# Shaping a nanobody against a bacterial HPr domain

The target is a bacterial HPr domain-containing protein: MEIRQREMVIANRFGLHGRTSAILVETARKFEAEIKLVKDDMEADCKSILDVMSMACTKGTPVSIKASGPDAEEALAALAGLIAEGFGEQ

The starting nanobody is: QVQLQESGGGLVQPGGSLRLSCAASGFTSNTLSMSWVRQAPGEGREWVSSIFWLGGNKYYADSVKGRFTIARDNVKNTLYLLMDSLKSDDTAVYYCARIELGAPDRSWGQGTQVTVSS

The site is mostly helical. Target residues E26, K30 and F31 lie beside an acidic patch of D71, E73 and E74. From there a helix runs through the small A77, A78 and G81 to L82, A84 and E85, followed by a loop carrying F87 and G88.

The nanobody meets this surface with its framework and its binding loops, CDR1 to CDR3. Numbering is sequential along each chain, with no antibody scheme. All structures and outcomes here are computed predictions, untested by experiment.

## 1. G55R and I99Y

Problem: What do G55R in CDR2 and I99Y in CDR3 do?

Solution: The design ranks about the same, so the start remains the running best. Binder R55 keeps the backbone hydrogen bond to target E85 and adds packing there. Y99 trades packing against target K30 and F31 for a hydrogen bond to E74. Gains and losses may cancel.

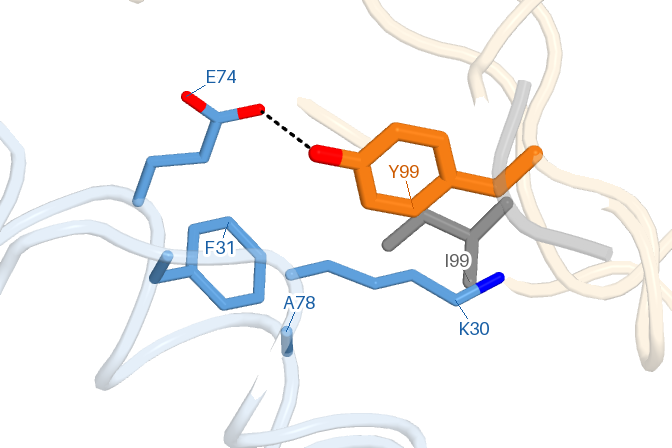
I99Y near target K30, F31, E74 and A78, with the old side chain gray, the new one orange and target residues blue. The close-ups each come from a single predicted structure, whose polar contacts are dashed; the text counts only contacts that most of the models share.

## 2. S33A and N57G

Problem: How does the binder fare with S33A in CDR1 and N57G in CDR2?

Solution: Predicted binding is essentially unchanged, and neither replacement is kept. Position 33 has no consistent target contact before or after. G57 gives up the asparagine's packing against target E85 but still hydrogen bonds to it, through the backbone.

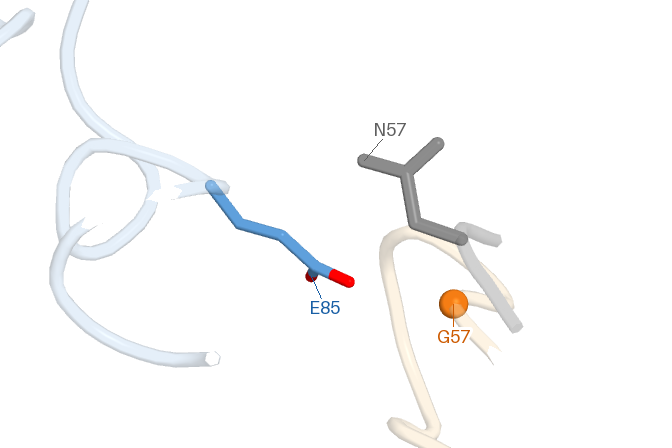
N57G beside target E85.

## 3. N57T and I99P

Problem: What follows from N57T in CDR2 with I99P in CDR3?

Solution: The design ranks far lower and is dropped. No reliable complex emerges, so the new contacts are unknown. Binder N57 had bonded to target E85, and I99 had rested against K30 and F31. Proline may distort CDR3, but either replacement could be responsible.

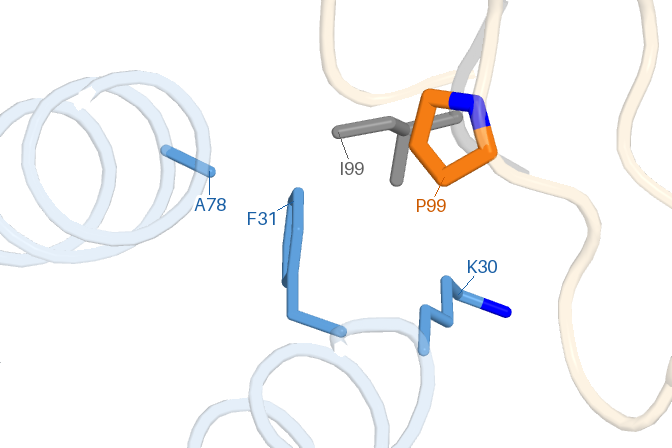
I99P laid onto the earlier pose, near target K30, F31 and A78.

## 4. A103V and D105H

Problem: What happens when CDR3 takes A103V and D105H?

Solution: The pair is predicted to improve binding and becomes the running best. V103 keeps alanine's backbone hydrogen bond to target K30. Binder D105 only grazed K30, and H105 has no lasting contact. The contacts do not explain the gain.

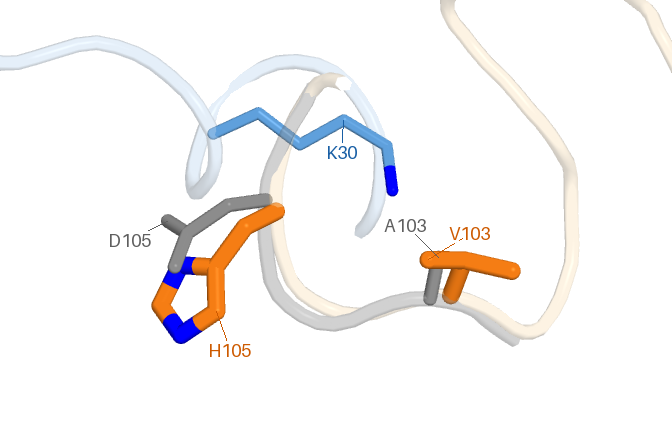
A103V and D105H with target K30.

## 5. F52H

Problem: What is the effect of F52H in CDR2?

Solution: Predicted binding is far weaker, so F52 stays. Its ring lies over target A78, G81 and E85, whereas the histidine variant cannot be placed with confidence. The small alanine and glycine probably leave a shallow surface that suits a broad nonpolar ring better than a smaller, polar one.

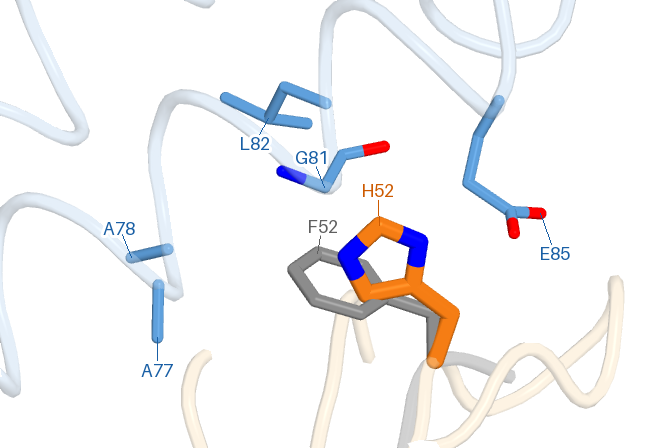
F52H laid onto the earlier pose, with target A78, G81 and E85.

## 6. P104W and R106H

Problem: How do P104W and R106H in CDR3 compare with the running best?

Solution: They rank far lower, with no dependable pose, and are discarded. Binder P104 only brushed target K30, but R106 lay against K30 and F31 and formed salt bridges with D71 and E74. A shorter, mostly neutral histidine is unlikely to do both jobs, though the bulky tryptophan may share the blame.

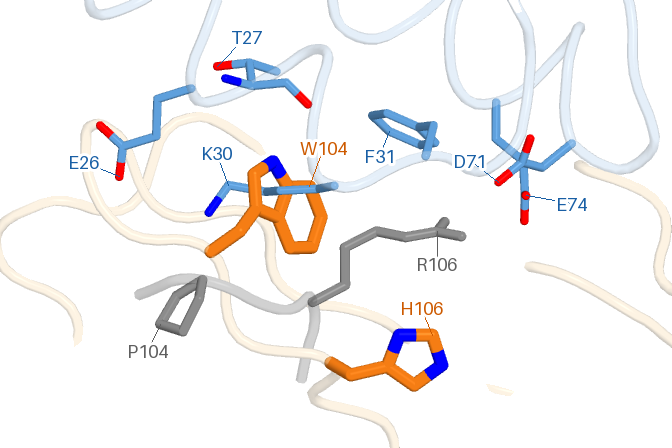
P104W and R106H laid onto the earlier pose, near target K30, F31, D71 and E74.

## 7. W53L and H105D

Problem: What comes of W53L in CDR2 with the CDR3 reversal H105D?

Solution: The pair is predicted to impair binding and is not kept. Neither residue at position 53 steadily touches the target, and D105 regains only a glancing contact with target K30. The contacts leave this loss unexplained.

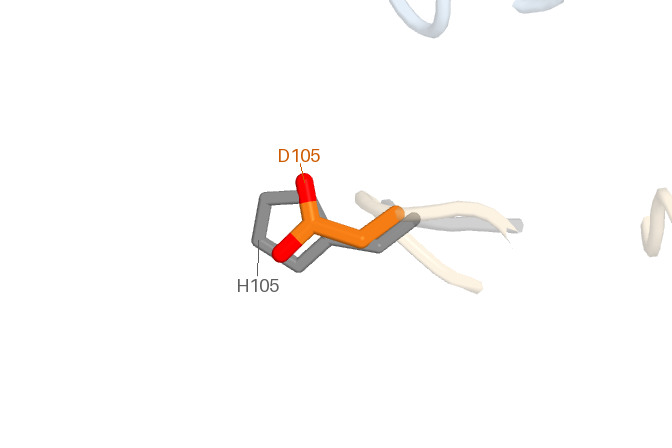
H105D, with no target residue close enough to be drawn.

## 8. F52M and R106M

Problem: What do the methionines of F52M in CDR2 and R106M in CDR3 bring?

Solution: Predicted binding is much weaker, the pose is uncertain, and the running best stands. Methionine is nonpolar, but it offers neither the flat ring that covered target A78 and G81 nor the charge that paired with D71 and E74. Either loss could matter.

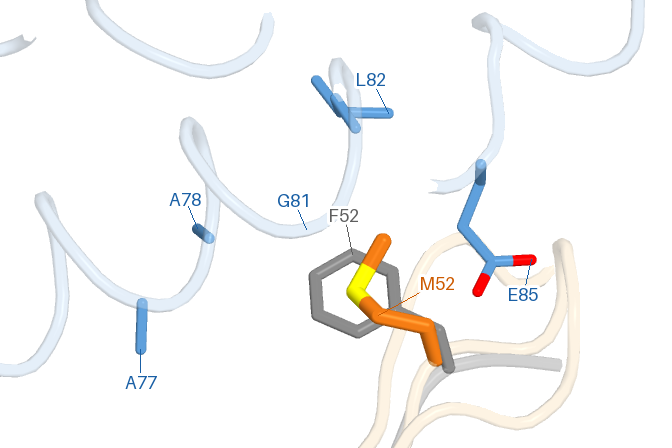
F52M laid onto the earlier pose, with target A78, G81 and E85.

## 9. N57G

Problem: What does N57G in CDR2 do by itself?

Solution: It ranks higher and becomes the running best. A backbone hydrogen bond replaces the asparagine's contacts with target E85. Binder G56 gains a backbone bond to E85 too, and L54 now reaches target F87 and G88. Glycine plausibly lets the loop settle closer. The same replacement brought no gain in design 2, but there it came with S33A and the original CDR3.

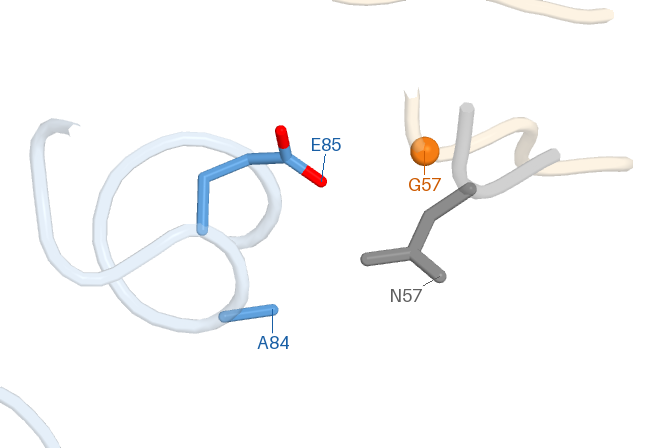
N57G beside target A84 and E85.

## 10. G57T and I99P

Problem: How does the binder respond to G57T in CDR2 and I99P in CDR3?

Solution: It ranks far lower, and both replacements are dropped. As in design 3, this combination gives no trustworthy complex. Threonine may hinder the backbone's approach to target E85, or proline may disrupt packing against K30 and F31.

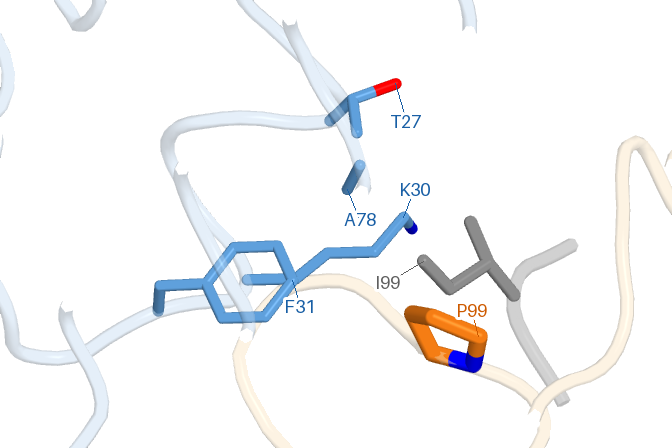
I99P laid onto the earlier pose, near target T27, K30, F31 and A78.

## 11. L32K and L54E

Problem: What happens with charges from L32K in CDR1 and L54E in CDR2?

Solution: They are predicted to impair binding greatly, so both leucines stay. Binder L32 had touched target L82, and L54 had met F87 and G88. The variant has no reliable pose, but charged side chains probably suit these nonpolar surfaces poorly.

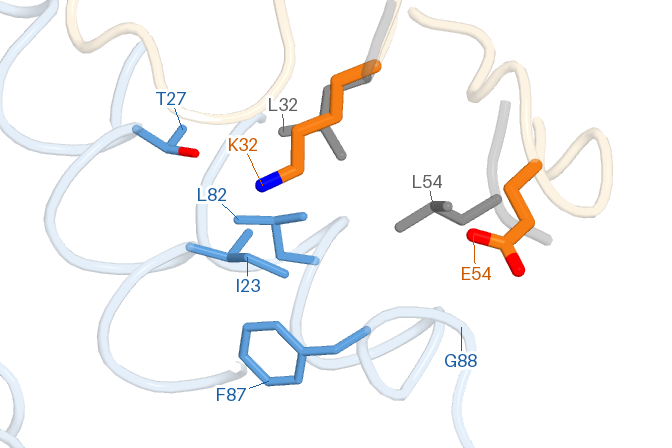
L32K and L54E laid onto the earlier pose, near target L82, F87 and G88.

## 12. Y59F

Problem: What does removing a hydroxyl with Y59F in CDR2 do?

Solution: Predicted binding is weaker, and Y59 is retained. The tyrosine sits against target A84 and E85 and hydrogen bonds to E85. Phenylalanine instead contacts target R6 and G81, while binder L54 loses F87 and G88. The hydroxyl may help hold the whole loop in position.

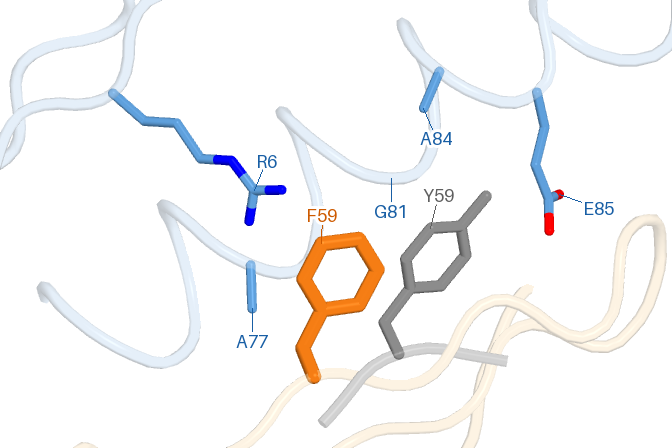
Y59F with target R6, G81, A84 and E85.

## 13. L54I and G55L

Problem: How do the neighboring CDR2 replacements L54I and G55L fare?

Solution: Predicted binding is stronger, making this the running best. I54 keeps contact with target F87 and exchanges G88 for E85. L55 preserves the backbone bond to E85 and adds packing against it, although binder L101 loses target I23. Nonpolar contact with the glutamate's carbon atoms may help, but neither replacement can be credited alone.

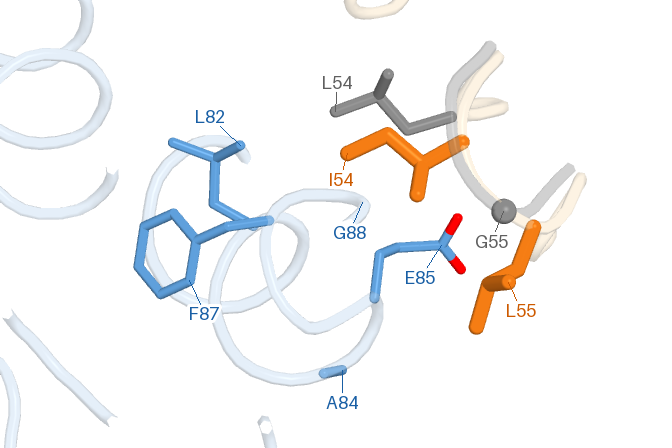
L54I and G55L near target E85, F87 and G88.

## 14. G57N and P104W

Problem: What results from the CDR2 reversal G57N with P104W in CDR3?

Solution: The design ranks far lower and is set aside. N57 scarcely reaches target E85, where glycine made a backbone bond. Binder I54 also loses E85, and framework V37 and R45 lose their packing and salt bridge, respectively, with target E74. W104, like proline, only skims target K30. Design 9 makes position 57 a likely contributor, without clearing the tryptophan.

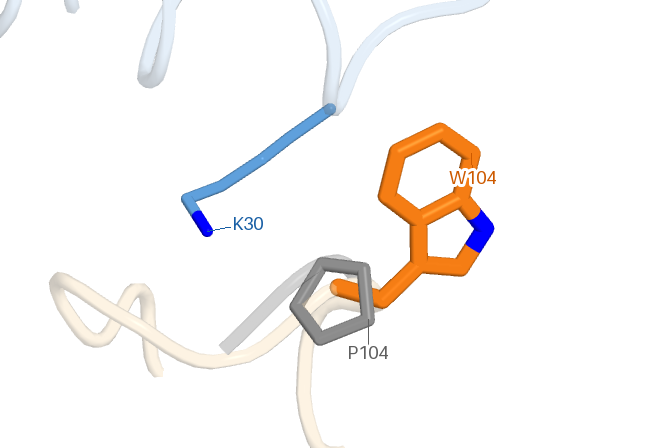
P104W beside target K30.

## 15. G57K

Problem: What does a positive charge from G57K in CDR2 do?

Solution: It is predicted to impair binding severely, so G57 stays. Lysine touches target E85 and bonds to the backbone of A84, but glycine's bond to E85 is gone. Binder I54 loses target E85 and F87, and R45 loses its salt bridge to E74. Close backbone approach seems to matter more here than complementary charge.

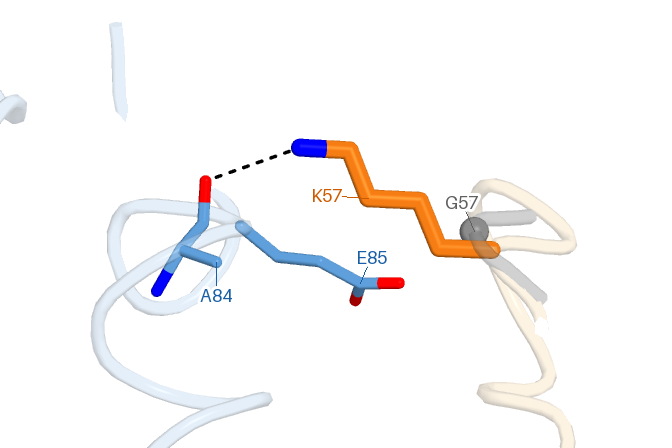
G57K with target A84 and E85.

## 16. I54R and L55G

Problem: How does CDR2 respond to I54R together with L55G?

Solution: Predicted binding is far weaker, and neither is kept. R54 leaves target E85 and F87 to lie against G88 and bond to its backbone. G55 retains the backbone bond to E85 without leucine's packing. Binder V37 and R45 also lose target E74, suggesting a shift that extends beyond the loop.

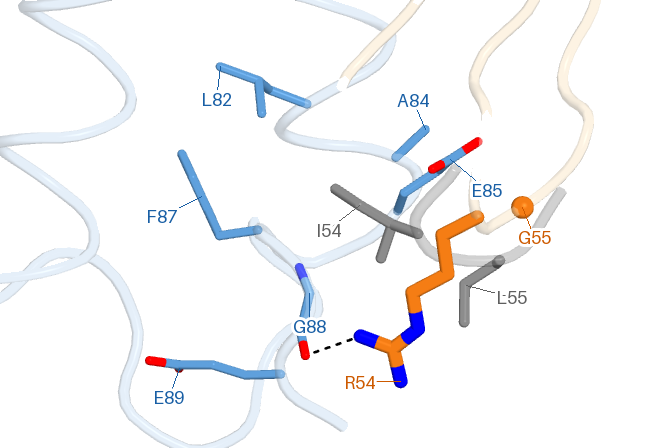
I54R and L55G near target E85, F87 and G88.

## 17. I54R

Problem: What does I54R in CDR2 do with L55 left in place?

Solution: It ranks far lower, so I54 stays. Arginine hydrogen bonds to the target backbone at E85 and E89 but gives up isoleucine's packing against E85 and F87. Binder G57 also loses its bond to E85, and Y59 moves from target A84 toward A77 and G81. The new polar contacts apparently cannot replace a compact nonpolar fit.

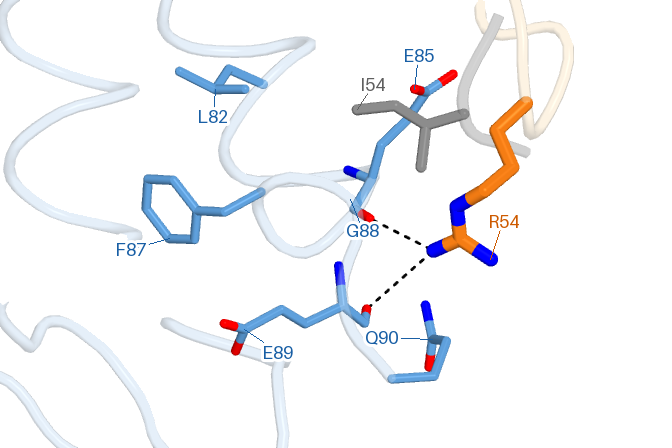
I54R with target E85, F87, G88 and E89.

## What this target wants from a binder

The overall best is design 13: QVQLQESGGGLVQPGGSLRLSCAASGFTSNTLSMSWVRQAPGEGREWVSSIFWILGGKYYADSVKGRFTIARDNVKNTLYLLMDSLKSDDTAVYYCARIELGVPHRSWGQGTQVTVSS

It carries L54I, G55L, N57G, A103V and D105H. It ranks far higher than the start, and its predicted interface is moderately confident.

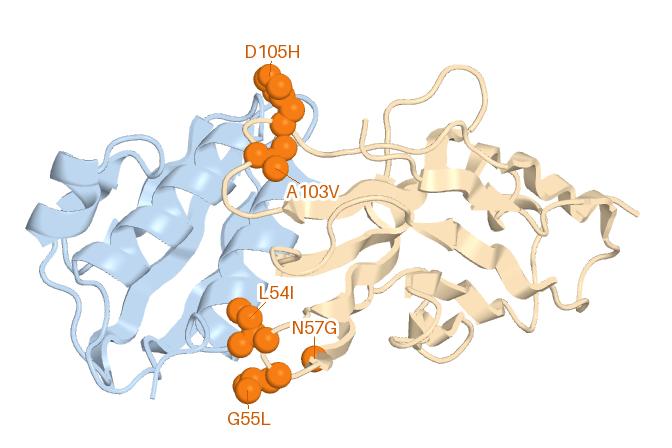
The final complex, with the target pale blue, the binder pale orange and side chains that differ from the start as orange spheres.

The predictions favor a CDR2 that fits closely around target E85, with backbone hydrogen bonds from binder positions 55 to 57, glycine at 57 and a tyrosine hydroxyl at 59. They also favor phenylalanine at 52 over target A78 and G81, and a branched nonpolar residue at 54 against F87. Leucine at 55 adds packing, though its separate value is unknown.

Elsewhere, the best model places binder L32 against target L82, I99 and R106 against K30 and F31, and the CDR3 backbone against E26 and K30. Binder R106 and R45 supply positive charge to the acidic patch, where V37 and W47 also pack. The evidence for these positions is less direct, since none is replaced alone.

The predictions argue most clearly against histidine at 52, arginine at 54, lysine at 57 and phenylalanine at 59. Proline at 99, tryptophan at 104, lysine at 32 and loss of R106 also look risky, though they appear only alongside other replacements.